# Nanobody mutations at the surface of a Peptoniphilus DUF4364 protein

The target was a DUF4364 domain-containing protein from Peptoniphilus, and the sequence used may be only one domain of it. The site combined a loop near its N terminus with neighbouring helices. The binder was a 116-residue nanobody (VHH), numbered here sequentially along its chain.

Target sequence: METLNISELAQNKLILLFIIKGADNLFTEEELTSFILEREILNFFLFKQYISELLESNFIIFDSKNNYHITEDGKNALELFIENIPVEIKDKIIPSIMLFKRNKTSEKSVLSSYYKDEFERFFVNLTLKESENDILNLTLEVPNEDYAKSICENFKNNPDDFYLNIINYFD

Starting nanobody: QVQLQESGGGLVQPGGSLRLSCAASGDIFSLVAEGWYRQSPGKQRELVATILLDGNKVHVYSVKGRFTISRENAKNAWYLQMNSLKPEDTGVYYCHAMDEDLGSSWGQGTQVTVSS

This is the structural model for those sequences.
């Protein structure tokens, strides 16, 4: 499909529609603002301007829980002009949308335990589950019981940060 | 601004045909899409067909195979030819135009009724 002659303003509106639809309408106002600004997709003033224009055109609506929802009109506009969003931008944003959706919709189970084996060695078991699926399952030998307790408590308090640090270490 | 005027709606028997017309006036040179939507009772408005404008090139997208959209450049008009009409095609049909900033203009709507 050939790229059509739309404005840069229209391209940025399409990017916002792409993000809202891709996240299954799960963004609150505050969450979308943070998502856009942290990734430097738009500055605050442009973001507010384009959101206002999308609301005026009925491409999105704003529900009683402060969530943005793409309308059928918005979906149609996005489908018609999806090729005007550079593939590089879509590829960059999709992982962030998927992570947002995972964190928003999933019940997470954070399991940590430790045990002492027959040789007086201490081990920790750290498990992060998303619904029924293991996202992280880690077993580590640790120096002593105090270490084991500390690691289990730290994991329980900051499981997402722990997971992301492991992923980013191998990046 | 763009003003849109529909015509051609009405009552038709199943299997029949209708041709809807839309005439555009105003700031028509910035338009990038021209099309037809419909709204059936109790449903959200849905896209029926659209023509994407790329200079002198025209790209046609139709979601209903029995319906054909066409454009008449000299009159700044576009048409929806609806064949083999079924009762589920009953609804209000709106012509629609979109400018290069994704601004929308809508017609007033024309009723299409397919009676058994």
């Amino acid at each position: 499909m050939e790229t059509l002659n739309i404005s840069e303003l229209a391209q940025n509106k399409l990017i916002l529609l792409f993000i809202i639809k891709g996240a299954d309408n799960l963004f609150t106002e505050e969450e979308l603002t943070s998502f856009i600004l942290e990734r430097e997709i738009l500055n605050f003033f442009l973001f507010k301007q384009y959101i206002s224009e999308l609301l005026e055109s009925n491409f999105i609506i704003f529900d009683s829980k402060n969530n943005y929802h793409i309308t059928e009109d918005g979906k149609n506009a996005l489908e018609l002009f999806i090729e005007n969003i550079p593939v590089e931008i879509k590829d960059k944003i999709i992982p962030s949308i998927m992570l947002f959706k995972r964190n928003k919709t999933s019940e997470k189970s954070v399991l940590s335990s430790y045990y002492k084996d027959e040789f007086e060695r201490f081990f920790v078991n750290l498990t992060l589950k998303e619904s029924e699926n293991d996202i992280l399952n880690l077993t580590l030998e640790v120096p002593n019981e105090d270490y084991a307790k500390s690691i289990c408590e730290n994991f329980k308090n900051n499981p997402d940060d722990f997971y992301l640090n492991i992923i980013n270490y191998f990046d | 601004q763009v003003q849109l005027q529909e015509s051609g709606g009405g009552l038709v028997q199943p299997g029949g045909s209708l041709r809807l017309s839309c005439a555009a006036s105003g700031d028509i040179f910035s338009l990038v899409a021209e099309g037809w939507y419909r709204q059936s009772p109790g449903k959200q408005r849905e896209l029926v067909a659209t023509i994407l404008l790329d200079g002198n090139k025209v790209h046609v997208y139709s979601v209903k195979g029995r319906f054909t959209i066409s454009r008449e450049n000299a009159k700044n008009a576009w048409y929806l030819q609806m064949n083999s009409l079924k009762p589920e095609d009953t609804g209000v049909y709106y012509c629609h135009a979109m400018d290069e900033d994704l601004g929308s203009s809508w017609g007033q709507g024309t009723q299409v009724t397919v009676s058994s």

Every structure was computed, and every effect on binding reflects a model's assessment of the interface rather than a measurement.

Initially, the nanobody's Val32, Leu52, Met98 and Leu102 gathered around target Phe81, while its Glu100 and Asp101 hydrogen-bonded to target Ser7. Each design was built on and compared with the baseline, the best sequence so far. All mutations were in the nanobody.

## Trp52 and Val53

Tryptophan in place of Leu52, with valine in place of Leu53, sharply decreased predicted affinity. In CDR2, Leu52 had rested against target Leu4, Leu80 and Phe81, while Leu53 only grazed Leu4. No reliable pose emerged. Tryptophan may have been too bulky for this hydrophobic patch, although the mutations were not separated.

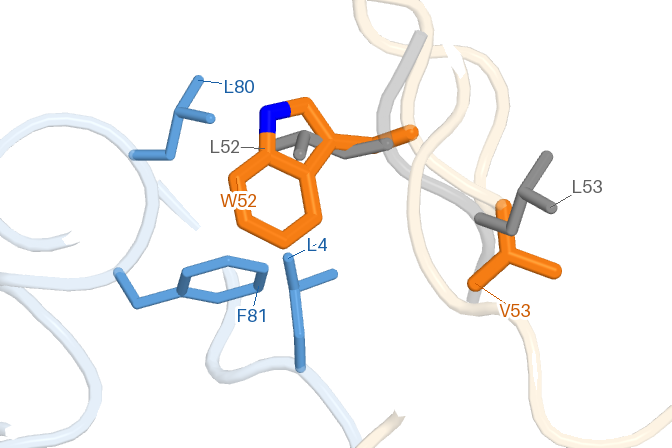
Trp52 and Val53, laid onto the earlier pose near target Leu4, Leu80 and Phe81, with old side chains gray, new ones orange and target residues blue. These views use one predicted model apiece and draw its polar contacts as dashes; some don't hold up in repeat predictions, and the text doesn't count them.

## Leu58 and Arg103

With leucine in place of Val58 and arginine in place of Gly103, the design came out ahead in the prediction and became the baseline. Neither residue at CDR2 position 58 held a steady contact. In CDR3, arginine formed a salt bridge to target Glu53 where glycine had offered nothing, despite lying near the like-charged target Lys13. That bridge plausibly helped, but its contribution was not isolated.

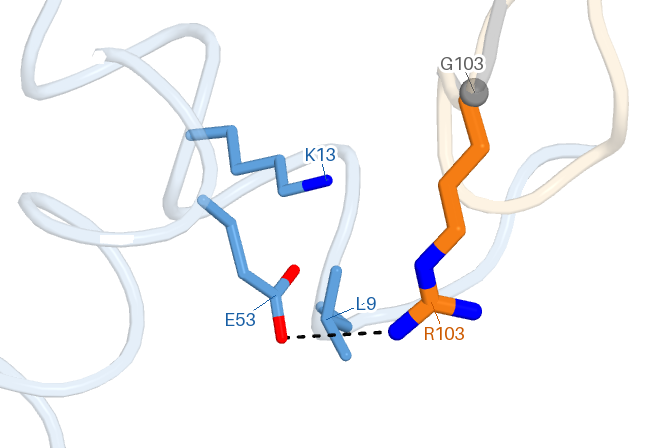
Arginine in place of Gly103, with target Leu9, Lys13 and Glu53.

## Val52 and Lys103

Valine in place of Leu52 and lysine in place of Arg103 were predicted to be tolerated, leaving the baseline unchanged. Valine kept target Leu80 and Phe81 but no longer reached Leu4, and nanobody Met98 lost Phe81. Lysine gave up both the salt bridge and the proximity to target Lys13, suggesting that the bridge was dispensable here or partly offset by repulsion.

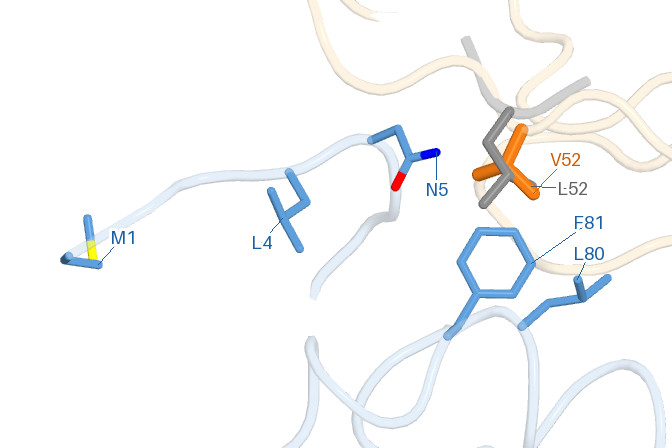
Valine in place of Leu52, with target Leu4, Leu80 and Phe81.

## Ser33 and Gly56

Serine in place of Ala33 and glycine in place of Asn56 left predicted binding about the same, and neither was kept. Both small residues at CDR1 position 33 merely brushed target Phe81, and CDR2 position 56 had no lasting contact before or after.

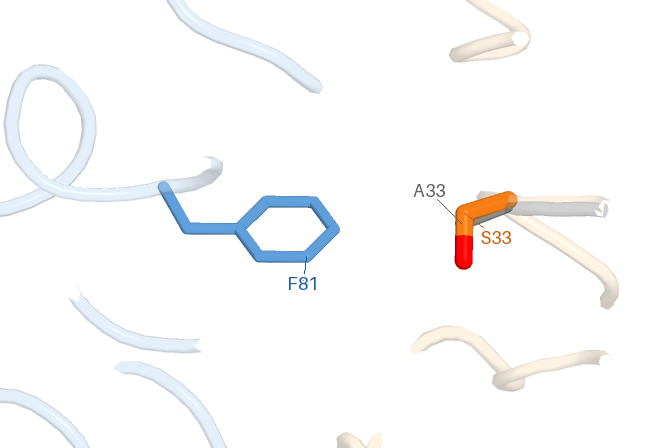
Serine in place of Ala33, beside target Phe81.

## Glu101 and Lys102

The design with glutamate in place of Asp101 and lysine in place of Leu102 fell far behind in the prediction, with no dependable pose. In CDR3, Asp101 had hydrogen-bonded to target Ser7 and, through its backbone, Lys13. Leu102 had nestled against target Ala10, Leu14 and Phe81. Putting a charge on that nonpolar surface was a likely cost, though the longer acid may also have contributed.

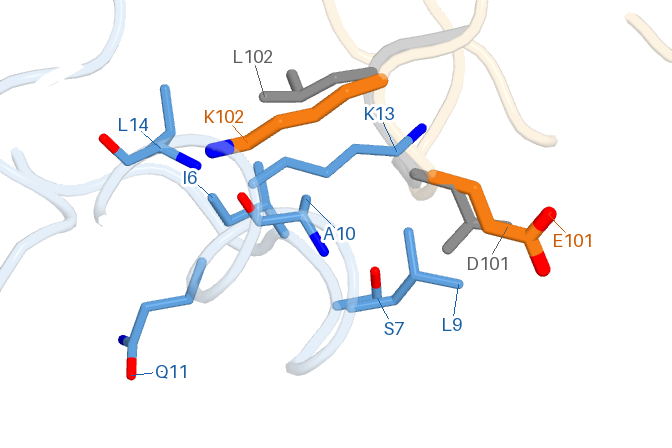
Glu101 and Lys102, laid onto the earlier pose near target Ser7, Ala10, Lys13 and Leu14.

## Ile52, Asp100, Tyr102 and Tyr103

Isoleucine in place of Leu52, aspartate in place of Glu100, and tyrosines in place of Leu102 and Arg103 were together predicted to be highly damaging. They altered residues that had engaged target Leu80, Ser7, Leu14 and Glu53, respectively. Tyr102 might have crowded the space leucine filled, but without a credible pose the cause remained open.

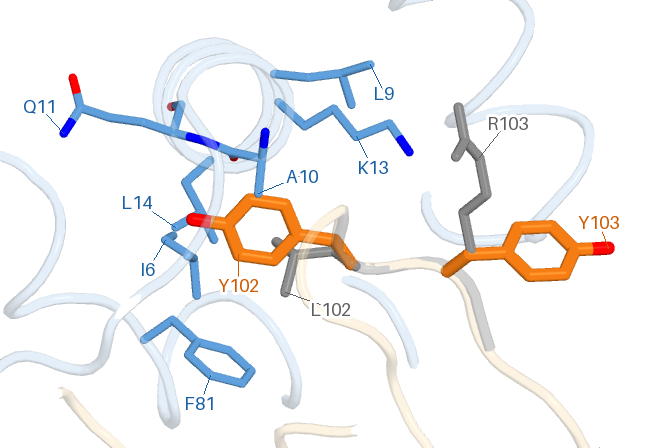
Tyr102 and Tyr103, laid onto the earlier pose near target Ala10, Lys13, Leu14 and Phe81.

## Asn52, Tyr53, Asn54 and Leu98

This design put asparagine in place of Leu52, tyrosine in place of Leu53, asparagine in place of Asp54 and leucine in place of Met98. Predicted binding was much stronger, and it became the baseline.

Asn52 stayed against target Leu80 and Phe81 and added a hydrogen bond to the Leu80 backbone. Where Leu53 had made no steady contact, tyrosine lay against target Leu4, Asn5 and Phe81 and hydrogen-bonded to Asn5 and Asn84. A ring bearing a hydroxyl seemed well suited to this mixed surface. Asn54 let go of target Leu4, and Leu98 only skimmed Phe59 and Phe81.

The pose also shifted. Nanobody Ala33 met target Phe81 and Leu58 reached target Asn76 and Glu79, while framework Arg45 lost its salt bridge to target Asp73. The gain belonged to the combination.

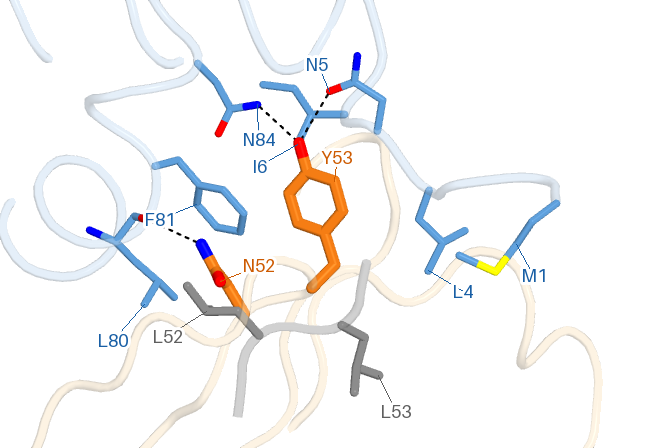
Asn52 and Tyr53 in place of leucines, with target Leu4, Asn5, Leu80, Phe81 and Asn84.

## Phe31, Ile32, Glu101 and Ser103

Predicted affinity decreased steeply with phenylalanine in place of Leu31, isoleucine in place of Val32, glutamate in place of Asp101 and serine in place of Arg103. In CDR1, Phe31 lost a faint contact with target Leu4, while Ile32 retained Ile6 and Phe81. Glu101 dropped the hydrogen bond to target Ser7, and Ser103 could not replace the salt bridge. Nanobody Tyr53 also lost its bond to target Asn5, and Glu100 its backbone pairing with Ser7, suggesting a looser hold on the N-terminal loop.

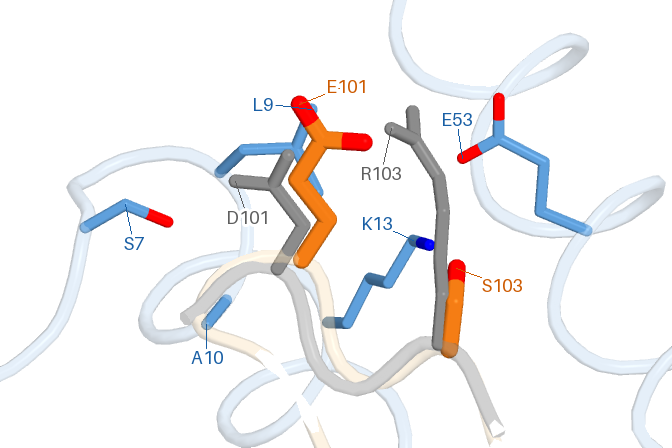
Glu101 and Ser103, with target Ser7, Leu9, Lys13 and Glu53.

## Ser53 and Ile100

Serine in place of Tyr53, combined with isoleucine in place of Glu100, underperformed in silico. Ile100 preserved the backbone bonding to target Ser7 and added packing on Ile6 and Ser7. Serine, however, replaced tyrosine's network with a glancing touch on target Leu4, and neighbouring Asn52 lost its bond to the target Leu80 backbone. The missing ring was the likelier cause.

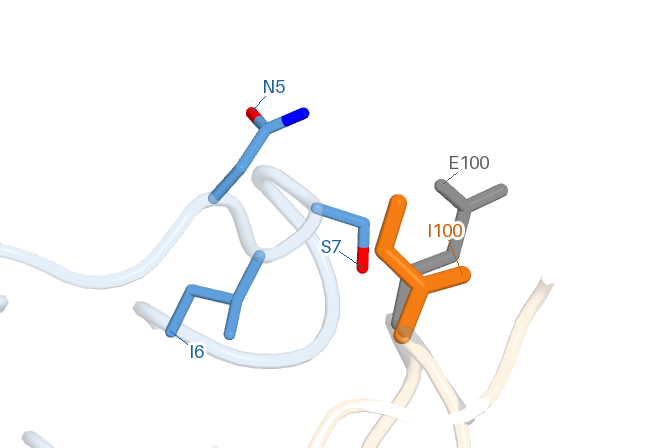
Isoleucine in place of Glu100, with target Asn5, Ile6 and Ser7.

## Tyr29 and Phe58

Tyrosine in place of Phe29 and phenylalanine in place of Leu58 made predicted binding much weaker. CDR1 position 29 surrendered only a marginal contact with target Leu4. Leu58 had lain along target Asn76, Glu79 and Leu80, whereas phenylalanine found no stable contact, and nanobody Asn52 came away from target Leu80 and Phe81. The rigid ring may have fitted this helical surface poorly.

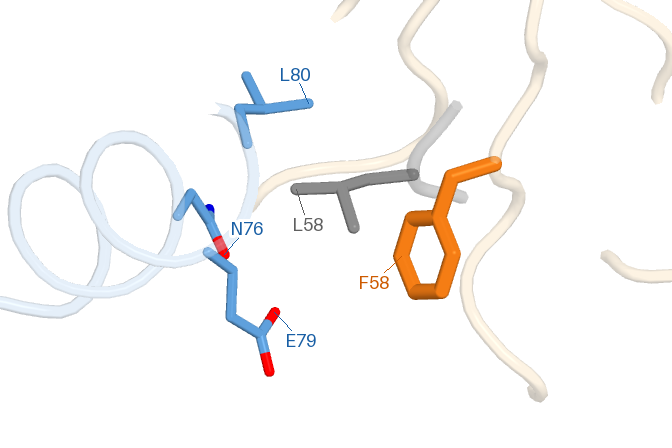
Phenylalanine in place of Leu58, with target Asn76, Glu79 and Leu80.

## Lys56 and Asn104

Lysine in place of Asn56 and asparagine in place of Ser104 were predicted to be advantageous, and both entered the baseline. Asn56 had hardly touched target Leu80 and Glu83, but the longer lysine hydrogen-bonded to the Glu79 backbone. In CDR3, Asn104 bonded to the backbone of target Ser57, where serine had made no steady contact. Either or both may have helped by reaching an available backbone group.

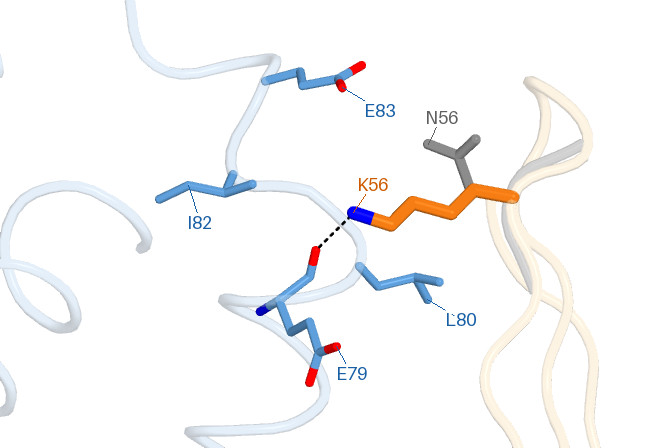
Lysine in place of Asn56, with target Glu79, Leu80 and Glu83.

## Leu53 and Ser104

Restoring leucine in place of Tyr53 and serine in place of Asn104 put the design far behind in the prediction. Leucine retained only target Leu4, losing Phe81 and the hydrogen bonds to Asn5 and Asn84. Serine lost the bond to target Ser57. Because an earlier baseline had done well with Ser104, removing tyrosine probably mattered more.

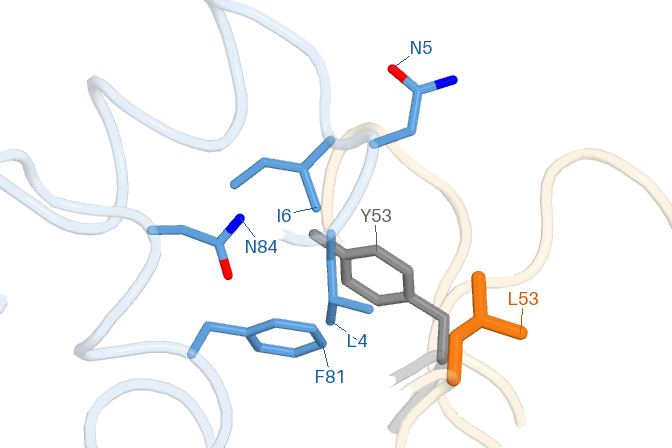
Leucine in place of Tyr53, with target Leu4, Asn5, Phe81 and Asn84.

## Ile32, Gly58, Asn101 and Gln104

With isoleucine in place of Val32, glycine in place of Leu58, asparagine in place of Asp101 and glutamine in place of Asn104, the design underperformed heavily in silico. Asn101 and Gln104 preserved their predecessors' contacts. Ile32, however, lost target Leu4 and Ile6, and glycine abandoned the helix around target Glu79. Nanobody Tyr53 again lost its bond to target Asn5, and Glu100 its backbone pairing with Ser7. Poorer packing at 32 or 58 was a plausible explanation.

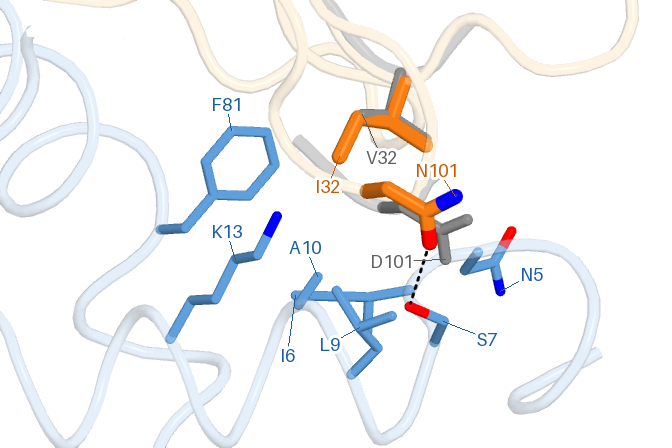
Asn101 and Ile32, with target Ile6, Ser7, Lys13 and Phe81.

## Tyr29 and Ala58

Tyrosine in place of Phe29, this time with alanine in place of Leu58, greatly decreased predicted affinity. Tyr29 again lost the light touch on target Leu4, and alanine appeared too short to reach Asn76, Glu79 and Leu80. Smaller and larger residues at 58 had now forfeited that packing, although a cost from Tyr29 could not be excluded.

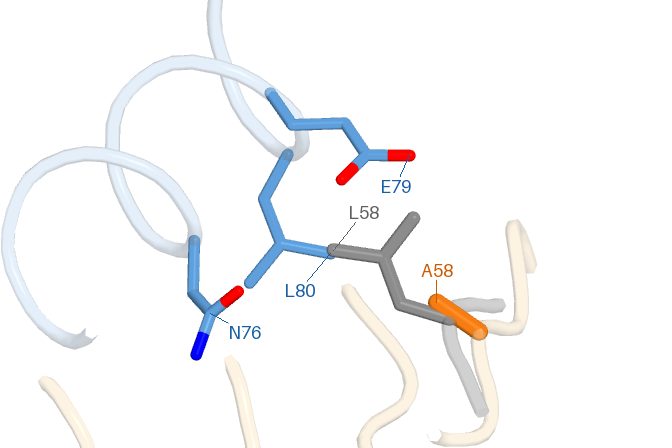
Alanine in place of Leu58, with target Asn76, Glu79 and Leu80.

## Ile52, His53, Phe100 and Met102

Isoleucine in place of Asn52, histidine in place of Tyr53, phenylalanine in place of Glu100 and methionine in place of Leu102 gave far weaker predicted binding. Ile52 kept its packing but lost the bond to the target Leu80 backbone, and His53 scarcely reached target Leu4. Phe100 maintained the backbone bonding to target Ser7. Met102 kept target Ala10 and Leu14 but exchanged Phe81 for Lys13 and Phe59. The added packing apparently could not make up for the losses.

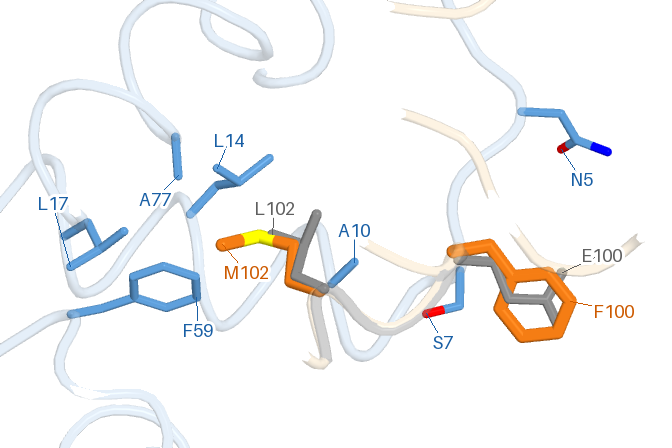
Met102 and Phe100, with target Ser7, Ala10, Leu14 and Phe59.

## Tyr52, Gly53, Tyr56 and Asp102

Tyrosine in place of Asn52, glycine in place of Tyr53, tyrosine in place of Lys56 and aspartate in place of Leu102 were predicted to be severely damaging. No trustworthy pose was found. The mutations replaced the residues bonding to target Asn5, Glu79, Leu80 and Asn84 and put a charge where leucine had met target Leu14. Any of these could have contributed.

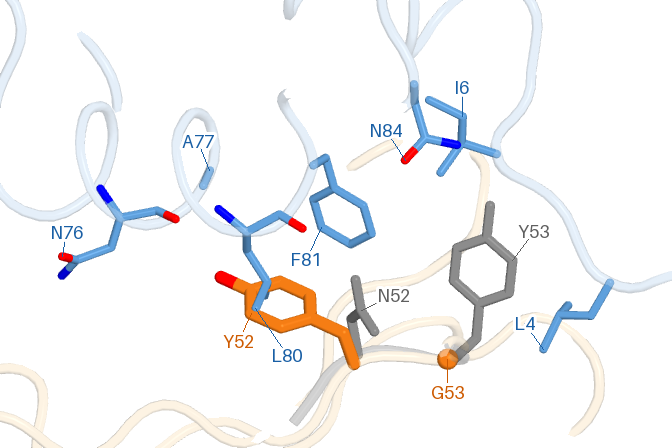
Tyr52 and Gly53, laid onto the earlier pose near target Leu4, Leu80, Phe81 and Asn84.

## The resulting design and the target's preferences

The best design was the one that introduced Lys56 and Asn104, carrying forward Asn52, Tyr53, Asn54, Leu58, Leu98 and Arg103. It came out far ahead of the start in the prediction, with a confidently modelled interface.

Final nanobody: QVQLQESGGGLVQPGGSLRLSCAASGDIFSLVAEGWYRQSPGKQRELVATINYNGKKLHVYSVKGRFTISRENAKNAWYLQMNSLKPEDTGVYYCHALDEDLRNSWGQGTQVTVSS

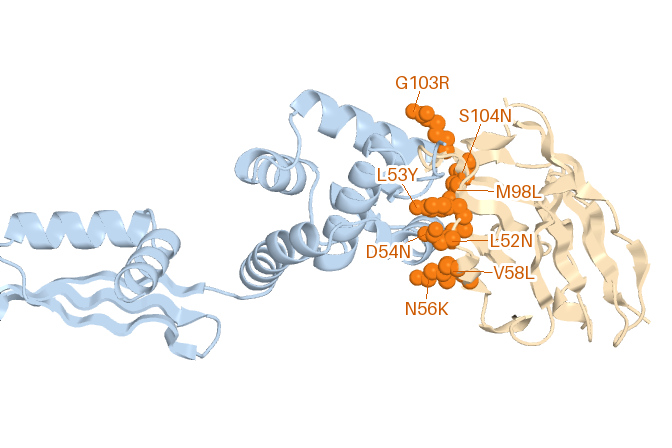
The final complex, with the target pale blue, the nanobody pale orange and side chains that differ from the start as orange spheres.

The predictions favored close nonpolar packing around target Leu80 and Phe81, bordered by hydrogen bonds. On the nanobody, that meant valine at 32, a compact asparagine at 52, tyrosine at 53 to reach target Asn5 and Asn84, and leucines at 58 and 102. Position 100 bonded to target Ser7 through its backbone with quite different side chains, while Asp101 added a hydrogen bond there. At the margins, Lys56 and Asn104 supplied polar groups for the target backbone, and Arg103 a salt bridge that did not appear essential.

The predictions disfavored designs with large aromatics at 52, a charge or ring at 102, glutamate at 101, or replacements for Tyr53 or Leu58. Because mutations always came in groups, these preferences remained inferences from recurring patterns.